Antibody Fv design against a Streptomyces REase

The surface covered by the binder in the models was a patch of helices and adjoining loops, mixing charged side chains with nonpolar ones. It belonged to a Streptomyces protein annotated as an REase associating with pPIWI RE domain-containing protein, and the sequence used may represent just one domain. All structures and effects on binding described here were computed, not measured.

Target sequence: MAVRRQLDLHITKNGTTWRVDVKTWADPQGIAEQMRADPEGCSGLTVVIPEHLRGYTAVLNRVLGPFGARVITDLDLIAEVRAA

Starting Fv: VH: DVQLQESGPSLVKPSQTLSLTCSVTGDSVSRHFWSWIRKFPGNRLEYMGYVKHDGSAEYNPSLKSRISITRDTSKNQYYLDLNSVTTEDTATYYCANLNVPYWGQGTLVTVSA VL: DIVLTQSPATLSVTPGNSVSLSCRASQSLLSFLHWYQQKSHESPRLLIKYASKRVSGIPSRFSGSGSGTDFTLSINSVETEDFGMYFCQQSLDIPYTFGGGTKLEIK

Modelled complex:
């Protein structure tokens, strides 16, 4: 379920809400620059990248974690929503 | 345009607390991470720490027992308190935004008896 | 902490010549490395962000290259206003750290 007023998407299941920003490709420097410029918007954000770019999750979590964001793949998100 | 300006004493005695203020215009201290950086004689730069958008702070471990970085959103200011200073804390102190190239002009603080 | 080692410590150059400044990291930064210039009695000025992206308003004679652990700032045809200190800074891990600097001086 998505709210189109802003770039962020919201998914709700069984009282759990994910605030999601989907990236279709990974540019770790560009993603970090964009997110670090607005830490309030970054707080509590789940950044989702395609599964084939899983190799970038470690560095993205390292640079964005202090800002309150986390980075997972689309397959990881599906698994989380199923488990909720 | 974002501007940062340091203010505070230029001379502090050993064992006292060094207290500086950064006044921010053109942006809100509640929107970004706001940092303190110092430059020692001999041109070595040290990242001291920052206050987050939520008011919490992260510190360089080398300073963690002596440093406090706080903010006042109503005045749009943030602060450095460095306790128990020695002559080795003599440096030019800069306030700066964490991810954007906005630096204050810097203020020299000398620690001397 | 991530250690950044800059070399040479001092670089003497005649205006008009080109130079390269080195920054080496103790672990891979990918491209989370930035270059600053600081002239006497001035605040640091960001030149290059993310290894190779020149900041708006910075002259095109400045360029950056490298990734991982080895990074280079190049100044093509050095001008008299370019003399001063140059620092690299990493933004991969907190605490962020700076290199020891390279002093660019007139030969």
């Amino acid at each position: 379920m998505a709210v189109r007023r802003q770039l962020d998407l919201h998914i709700t299941k069984n009282g759990t809400t994910w605030r999601v920003d989907v990236k279709t490709w990974a540019d770790p420097q560009g993603i970090a620059e964009q997110m670090r410029a607005d830490p309030e918007g970054c707080s509590g954000l789940t950044v989702v990248i395609p599964e084939h770019l899983r190799g970038y999750t470690a560095v993205l979590n390292r640079v964005l974690g202090p800002f309150g964001a986390r980075v997972i793949t689309d397959l990881d998100l599906i698994a989380e929503v199923r488990a909720a | 345009d974002v501007q940062l300006q340091e203010s505070g004493p230029s001379l502090v005695k050993p064992s006292q607390t060094l207290s500086l203020t950064c006044s921010v215009t053109g942006d809100s201290v509640s929107r970004h991470f706001w940092s303190w950086i110092r430059k020692f004689p001999g041109n070595r730069l040290e990242y001291m720490g920052y206050v987050k958008h939520d008011g919490s702070a992260e510190y360089n471990p080398s300073l963690k027992s002596r440093i406090s970085i706080t903010r006042d959103t109503s005045k749009n200011q943030y602060y450095l308190d460095l306790n128990s200073v020695t002559t080795e804390d003599t440096a030019t102190y800069y306030c700066a935004n964490l991810n954007v190239p906005y630096w204050g002009q810097g203020t020299l603080v000398t620690v001397s008896a | 902490d991530i250690v950044l080692t800059q070399s040479p410590a001092t670089l003497s150059v005649t205006p008009g010549n080109s130079v390269s400044l080195s920054c080496r990291a103790s672990q891979s930064l990918l491209s989370f490395l930035h270059w600053y210039q600081q002239k006497s009695h001035e605040s640091p000025r960001l030149l290059i962000k993310y290894a190779s992206k020149r900041v708006s308003g910075i002259p095109s004679r400045f360029s950056g290259s490298g990734s991982g652990t080895d990074f280079t700032l190049s100044i093509n045809s050095v001008e008299t206003e370019d003399f001063g200190m140059y620092f690299c800074q990493q933004s991969l891990d907190i605490p962020y750290t700076f290199g020891g600097g390279t002093k660019l001086e007139i030969k």

Binder residues carry H: for the heavy chain or L: for the light chain, and target residues have no prefix. Numbering is sequential along each chain, not by an antibody scheme. Each mutant was made from the running best and compared with it, beginning with the starting Fv, which could not be placed reliably on the target.

1. Changing L: serine 31 to aspartate in CDR-L1 and L: tyrosine 50 to lysine in CDR-L2 was predicted to impair binding. Neither parent nor mutant had a trustworthy binding mode, so contacts could not explain the result. Both new charges were discarded.

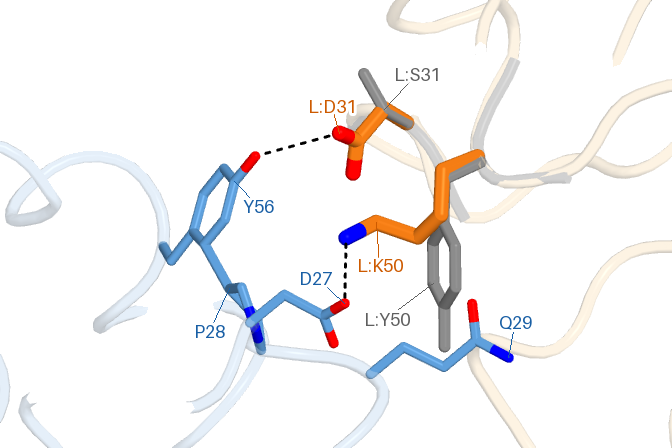
L:Asp31 and L:Lys50 near Asp27, Pro28, Gln29 and Tyr56, with the parent overlaid on the mutant's pose (old side chains gray, new ones orange, target residues blue). Only one of the repeated predictions is pictured each time, with dashes for its possible hydrogen bonds; the discussion ignores those that don't recur across predictions.

2. With H: phenylalanine 33 to alanine in CDR-H1 and L: tyrosine 96 to asparagine in CDR-L3, the predicted effect was negative. Two aromatic rings were removed at once and the placement stayed uncertain, so neither loss could be singled out. The starting Fv was retained.

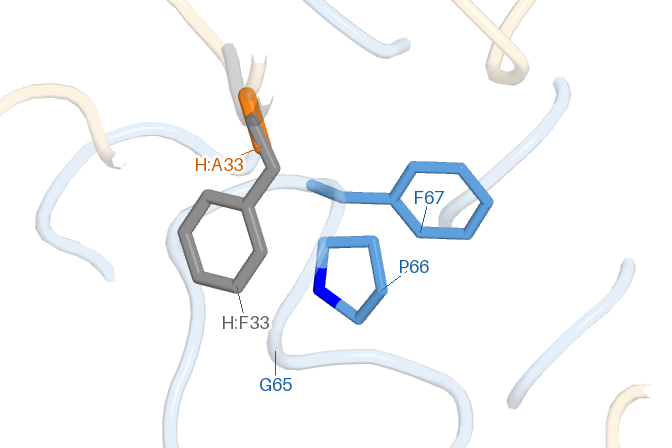
H: phenylalanine 33 to alanine near Gly65, Pro66 and Phe67, with the parent overlaid on the mutant's pose.

3. The substitution of L: phenylalanine 32 to tyrosine in CDR-L1 was predicted to diminish binding. It added only a hydroxyl, but without a dependable complex there was no telling what that group met. Phenylalanine stayed.

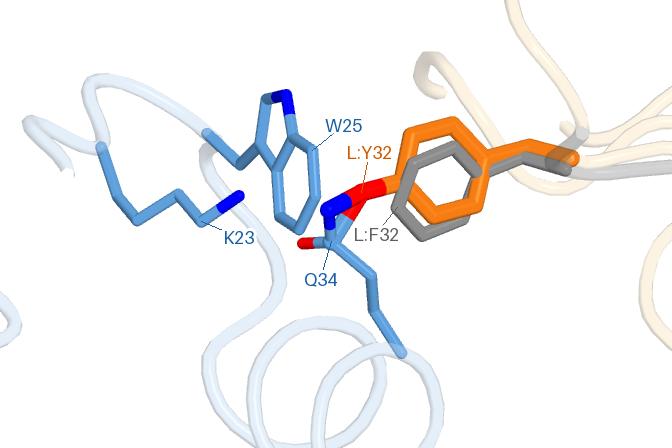
L: phenylalanine 32 to tyrosine near Lys23, Trp25 and Gln34, with the parent overlaid on the mutant's pose.

4. The mutant carrying L: leucine 92 to lysine in CDR-L3 was expected to be a weaker binder. A charged side chain replaced a hydrophobic one, again with no credible interface to interpret, and the change was dropped.

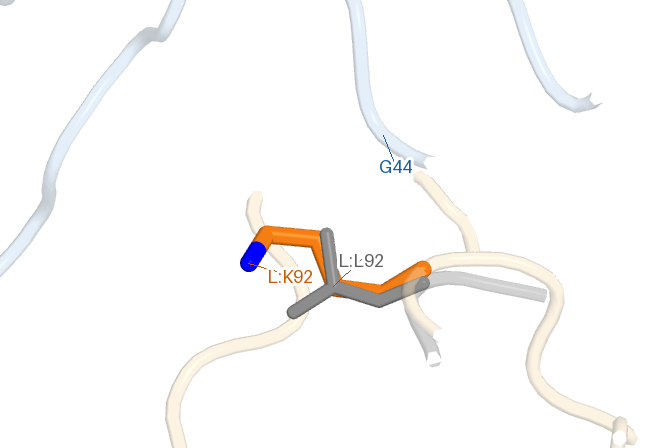
L: leucine 92 to lysine near Gly44, with the parent overlaid on the mutant's pose.

5. Together, H: histidine 32 to asparagine in CDR-H1 and H: leucine 98 to isoleucine in CDR-H3 were predicted to improve binding. The Fv now settled into a well-defined position, with H:Asn32 against Pro39 and H:Ile98 against Phe67. A compact amide and a branched hydrocarbon may have fitted these nonpolar rings better, though their contributions could not be separated. This became the running best.

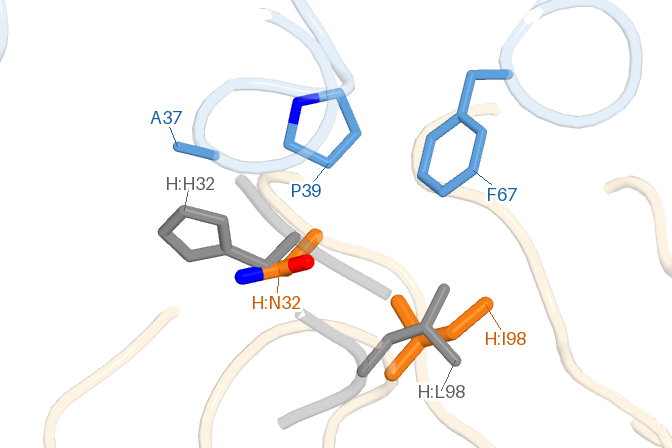
H: histidine 32 to asparagine and H: leucine 98 to isoleucine, with Ala37, Pro39 and Phe67.

6. For L: tryptophan in place of aspartate, that is, L: aspartate 93 to tryptophan in CDR-L3, the predicted effect was strongly negative. The aspartate had formed a salt bridge with Arg62, and the mutant could no longer be placed reliably. The missing charge, the bulky indole or both may have been responsible. Aspartate was kept.

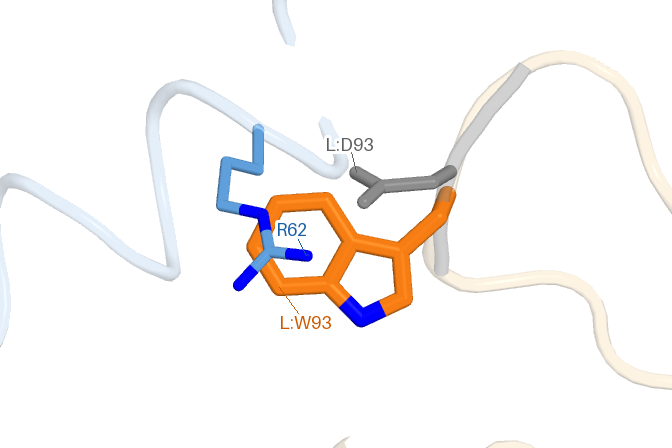
L: aspartate 93 to tryptophan beside Arg62, with the mutant overlaid on the parent's pose.

7. Combining H: tyrosine 50 to asparagine in CDR-H2 with L: tyrosine 50 to phenylalanine was predicted to impair binding severely. H:Tyr50 had only grazed Pro66, while L:Tyr50 had rested against Gln29 and Glu33, polar neighbours that could suit a hydroxyl. The mutant had no dependable binding mode, and either substitution might have been the cause. Both tyrosines remained.

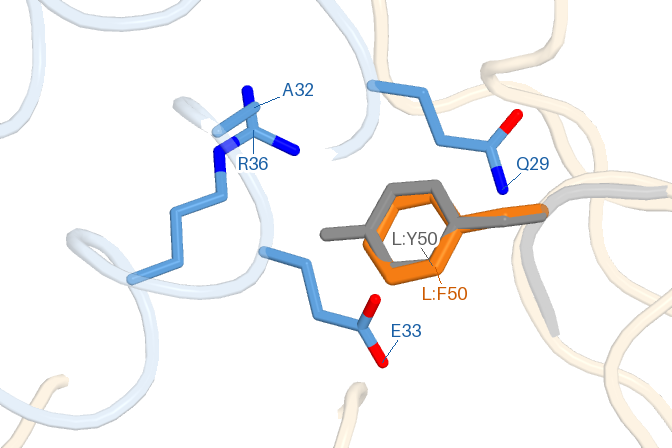
L: tyrosine 50 to phenylalanine near Gln29, Ala32, Glu33 and Arg36, with the mutant overlaid on the parent's pose.

8. Changing H: histidine 53 to methionine in CDR-H2 was predicted to boost binding. Histidine had touched only Glu40, whereas methionine reached Pro39, Glu40 and Ser43, probably because its flexible chain could follow the surface more closely than a rigid ring. Elsewhere, H:Arg31 came against Glu40 and L:Lys53 against Glu33. The methionine was carried forward.

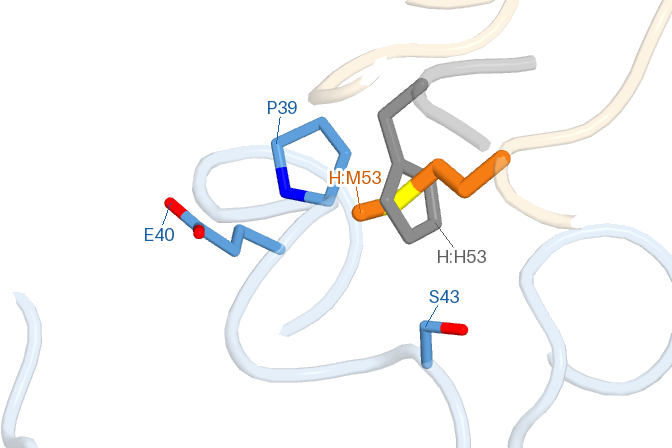
H: histidine 53 to methionine, with Pro39, Glu40 and Ser43.

9. The mutant with H: arginine 31 to lysine in CDR-H1 and L: leucine 92 to tyrosine was predicted to bind more tightly. Lysine kept the positive charge and the contact with Glu40. Leucine had met Arg62 alone, but the broader tyrosine also covered Val59 and Val63. The extra hydrophobic burial was a plausible source of the gain, although it was not tested alone. Both substitutions entered the running best, despite the loss of a salt bridge between L:Lys49 and Glu33.

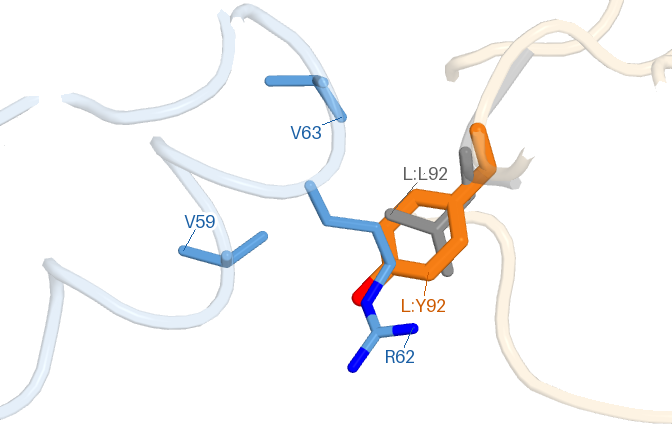
L: leucine 92 to tyrosine, with Val59, Arg62 and Val63.

10. The substitution of L: isoleucine 94 to lysine in CDR-L3 was predicted to diminish binding sharply. Isoleucine had lain against Pro66, and with lysine the placement became uncertain. A positive charge may have been unwelcome beside a nonpolar ring, on a loop that also faced Arg62. The lysine was discarded.

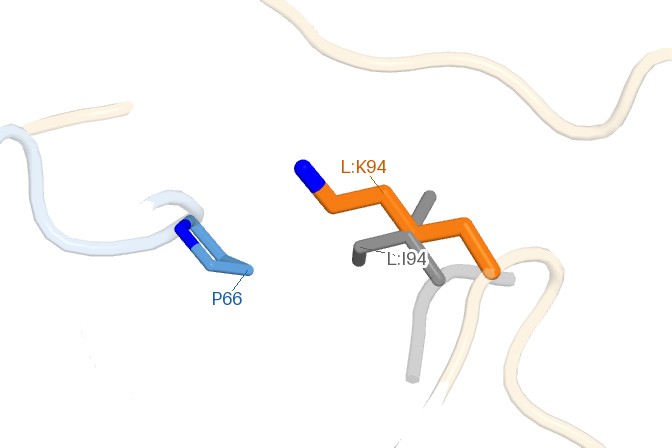
L: isoleucine 94 to lysine beside Pro66, with the mutant overlaid on the parent's pose.

11. Pairing L: tyrosine 92 to leucine with L: isoleucine 94 to proline gave what was expected to be a weaker binder. Proline still touched Pro66, but leucine gave up Val59 and Val63, keeping only Arg62. L:Gln27 gained a hydrogen bond to Arg62, while L:Tyr50 lost one to Arg36. The result fitted a benefit from covering the valines, though proline might also have constrained the loop unfavorably. Neither change was kept.

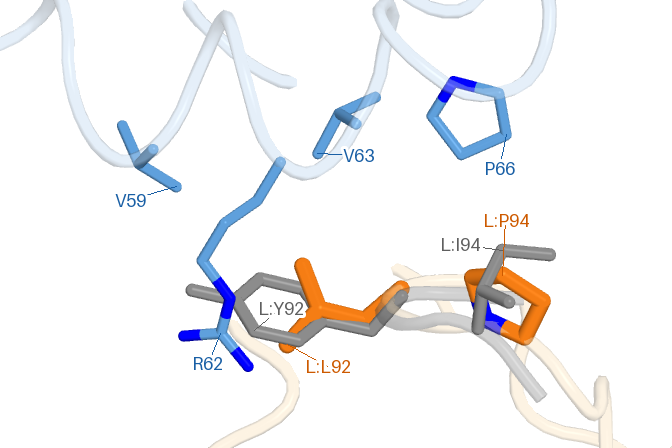
L: tyrosine 92 to leucine and L: isoleucine 94 to proline, with Val59, Arg62, Val63 and Pro66.

12. With L: phenylalanine 32 to isoleucine, the Fv was predicted to bind far more weakly. The ring had bridged two helices, touching Gln29, Ala32 and Arg36 on one and Val63 on the other. The mutant lacked a reliable position, suggesting that a shorter, branched side chain could not fill that space. The running best stood.

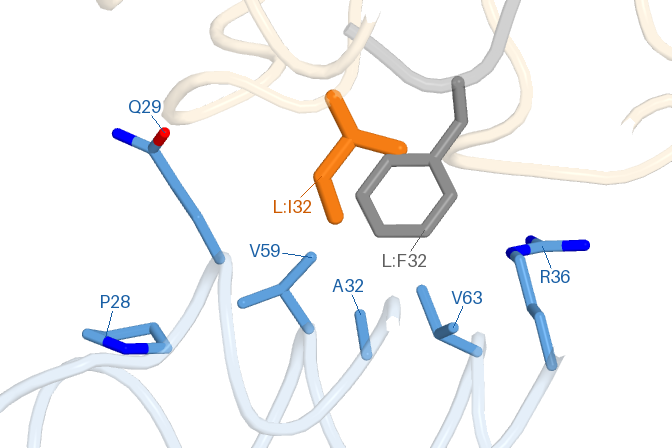
L: phenylalanine 32 to isoleucine, with Pro28, Gln29, Ala32, Arg36, Val59 and Val63.

13. For L: serine 91 to aspartate in CDR-L3, the predicted effect was positive. Serine had hydrogen-bonded to Arg36 through both backbone and side chain. Aspartate preserved the backbone bond and formed a salt bridge with the arginine. That pairing apparently outweighed the loss of hydrogen bonds from L:Ser31 to Gln29 and L:Tyr50 to Arg36. The L:Asp93 salt bridge to Arg62 also disappeared, so it was evidently dispensable here. This became the running best.

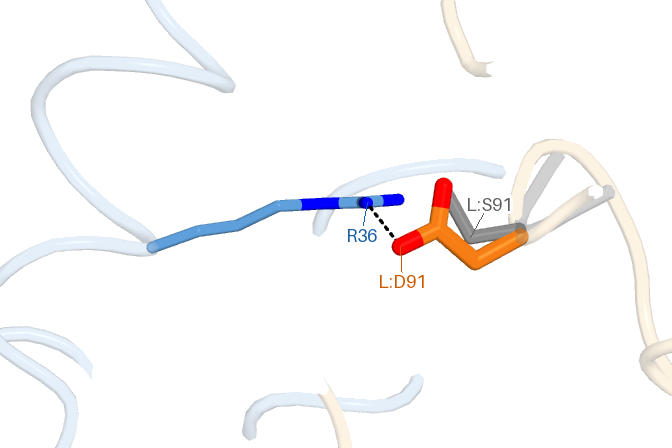
L: serine 91 to aspartate, with Arg36.

14. Introducing L: leucine 30 to tyrosine in CDR-L1 along with L: phenylalanine 32 to isoleucine was predicted to impair binding. Leucine had brushed Pro28, Gln29 and Val59, and tyrosine sat more firmly on Pro28 and Val59. Isoleucine held Gln29 and Val63 but lost Ala32 and Arg36, again suggesting too little reach. L:Ser31 lost its backbone hydrogen bond to Gln29, while L:Lys53 gained contact with Glu33 and L:Asp93 recovered its salt bridge to Arg62. The pair was dropped, leaving the merit of tyrosine alone unknown.

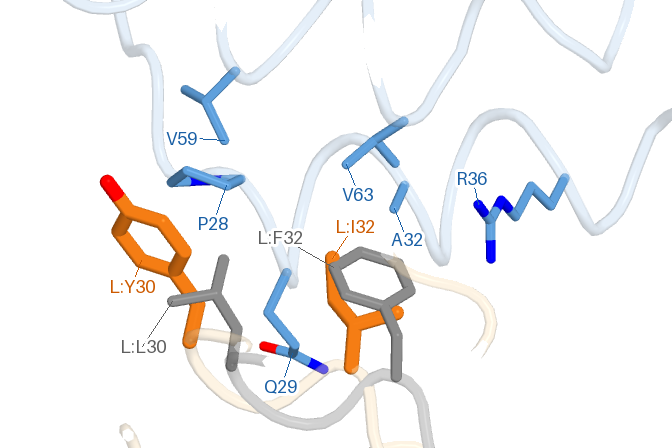
L: leucine 30 to tyrosine and L: phenylalanine 32 to isoleucine, with Pro28, Gln29, Ala32, Arg36, Val59 and Val63.

15. Changing L: isoleucine 94 to glutamine left predicted binding essentially unchanged. Glutamine lay against Pro66 as isoleucine had. A neutral polar side chain was thus tolerated, hinting that the trouble with lysine had been its charge. Isoleucine was retained.

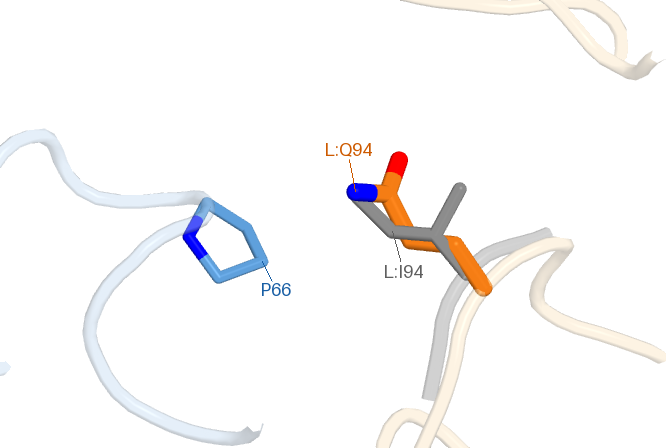
L: isoleucine 94 to glutamine, with Pro66.

The best design overall was mutant 13, which carried H:Lys31, H:Asn32, H:Met53, H:Ile98, L:Asp91 and L:Tyr92. It had a confidently modelled interface and was predicted to bind far more tightly than the starting Fv.

Final Fv: VH: DVQLQESGPSLVKPSQTLSLTCSVTGDSVSKNFWSWIRKFPGNRLEYMGYVKMDGSAEYNPSLKSRISITRDTSKNQYYLDLNSVTTEDTATYYCANINVPYWGQGTLVTVSA VL: DIVLTQSPATLSVTPGNSVSLSCRASQSLLSFLHWYQQKSHESPRLLIKYASKRVSGIPSRFSGSGSGTDFTLSINSVETEDFGMYFCQQDYDIPYTFGGGTKLEIK

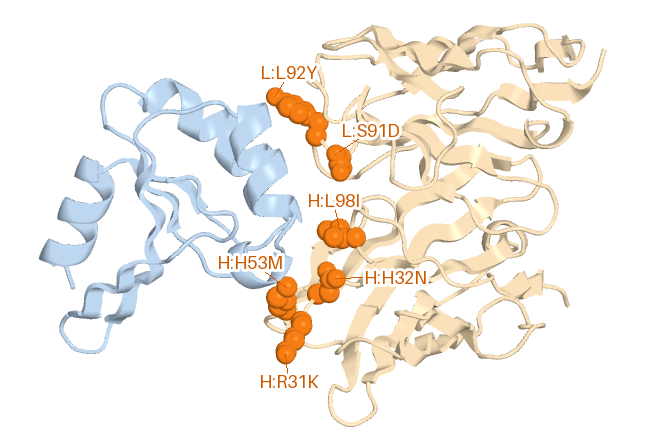
The whole final complex, with the target pale blue, the binder pale orange and side chains that differ from the start as orange spheres.

On the light-chain side, the predictions favored phenylalanine at L:32 to span the two helices and aspartate at L:91 to pair with Arg36, both supported by single substitutions. With less direct evidence, they favored tyrosine at L:92 over Val59, Arg62 and Val63. Aspartate at L:93 lay against Arg62, a neutral residue at L:94 covered Pro66, and L:Tyr50 and L:Lys53 met Glu33, the lysine through a salt bridge.

On the heavy-chain side, the predictions favored flexible methionine at H:53 across Pro39, Glu40 and Ser43, and the combination of H:Asn32 on Pro39 with H:Ile98 on Phe67. H:Phe33 touched both of those rings, H:Lys31 lay against Glu40, and H:Tyr50 hydrogen-bonded to the backbone of Pro66. The changes most strongly disfavored were isoleucine alone at L:32, tryptophan at L:93, lysine at L:94 and the joint replacement of H:Tyr50 and L:Tyr50. Overall, the models preferred broad coverage of the target's valines, prolines and phenylalanine, with acidic side chains facing its arginines.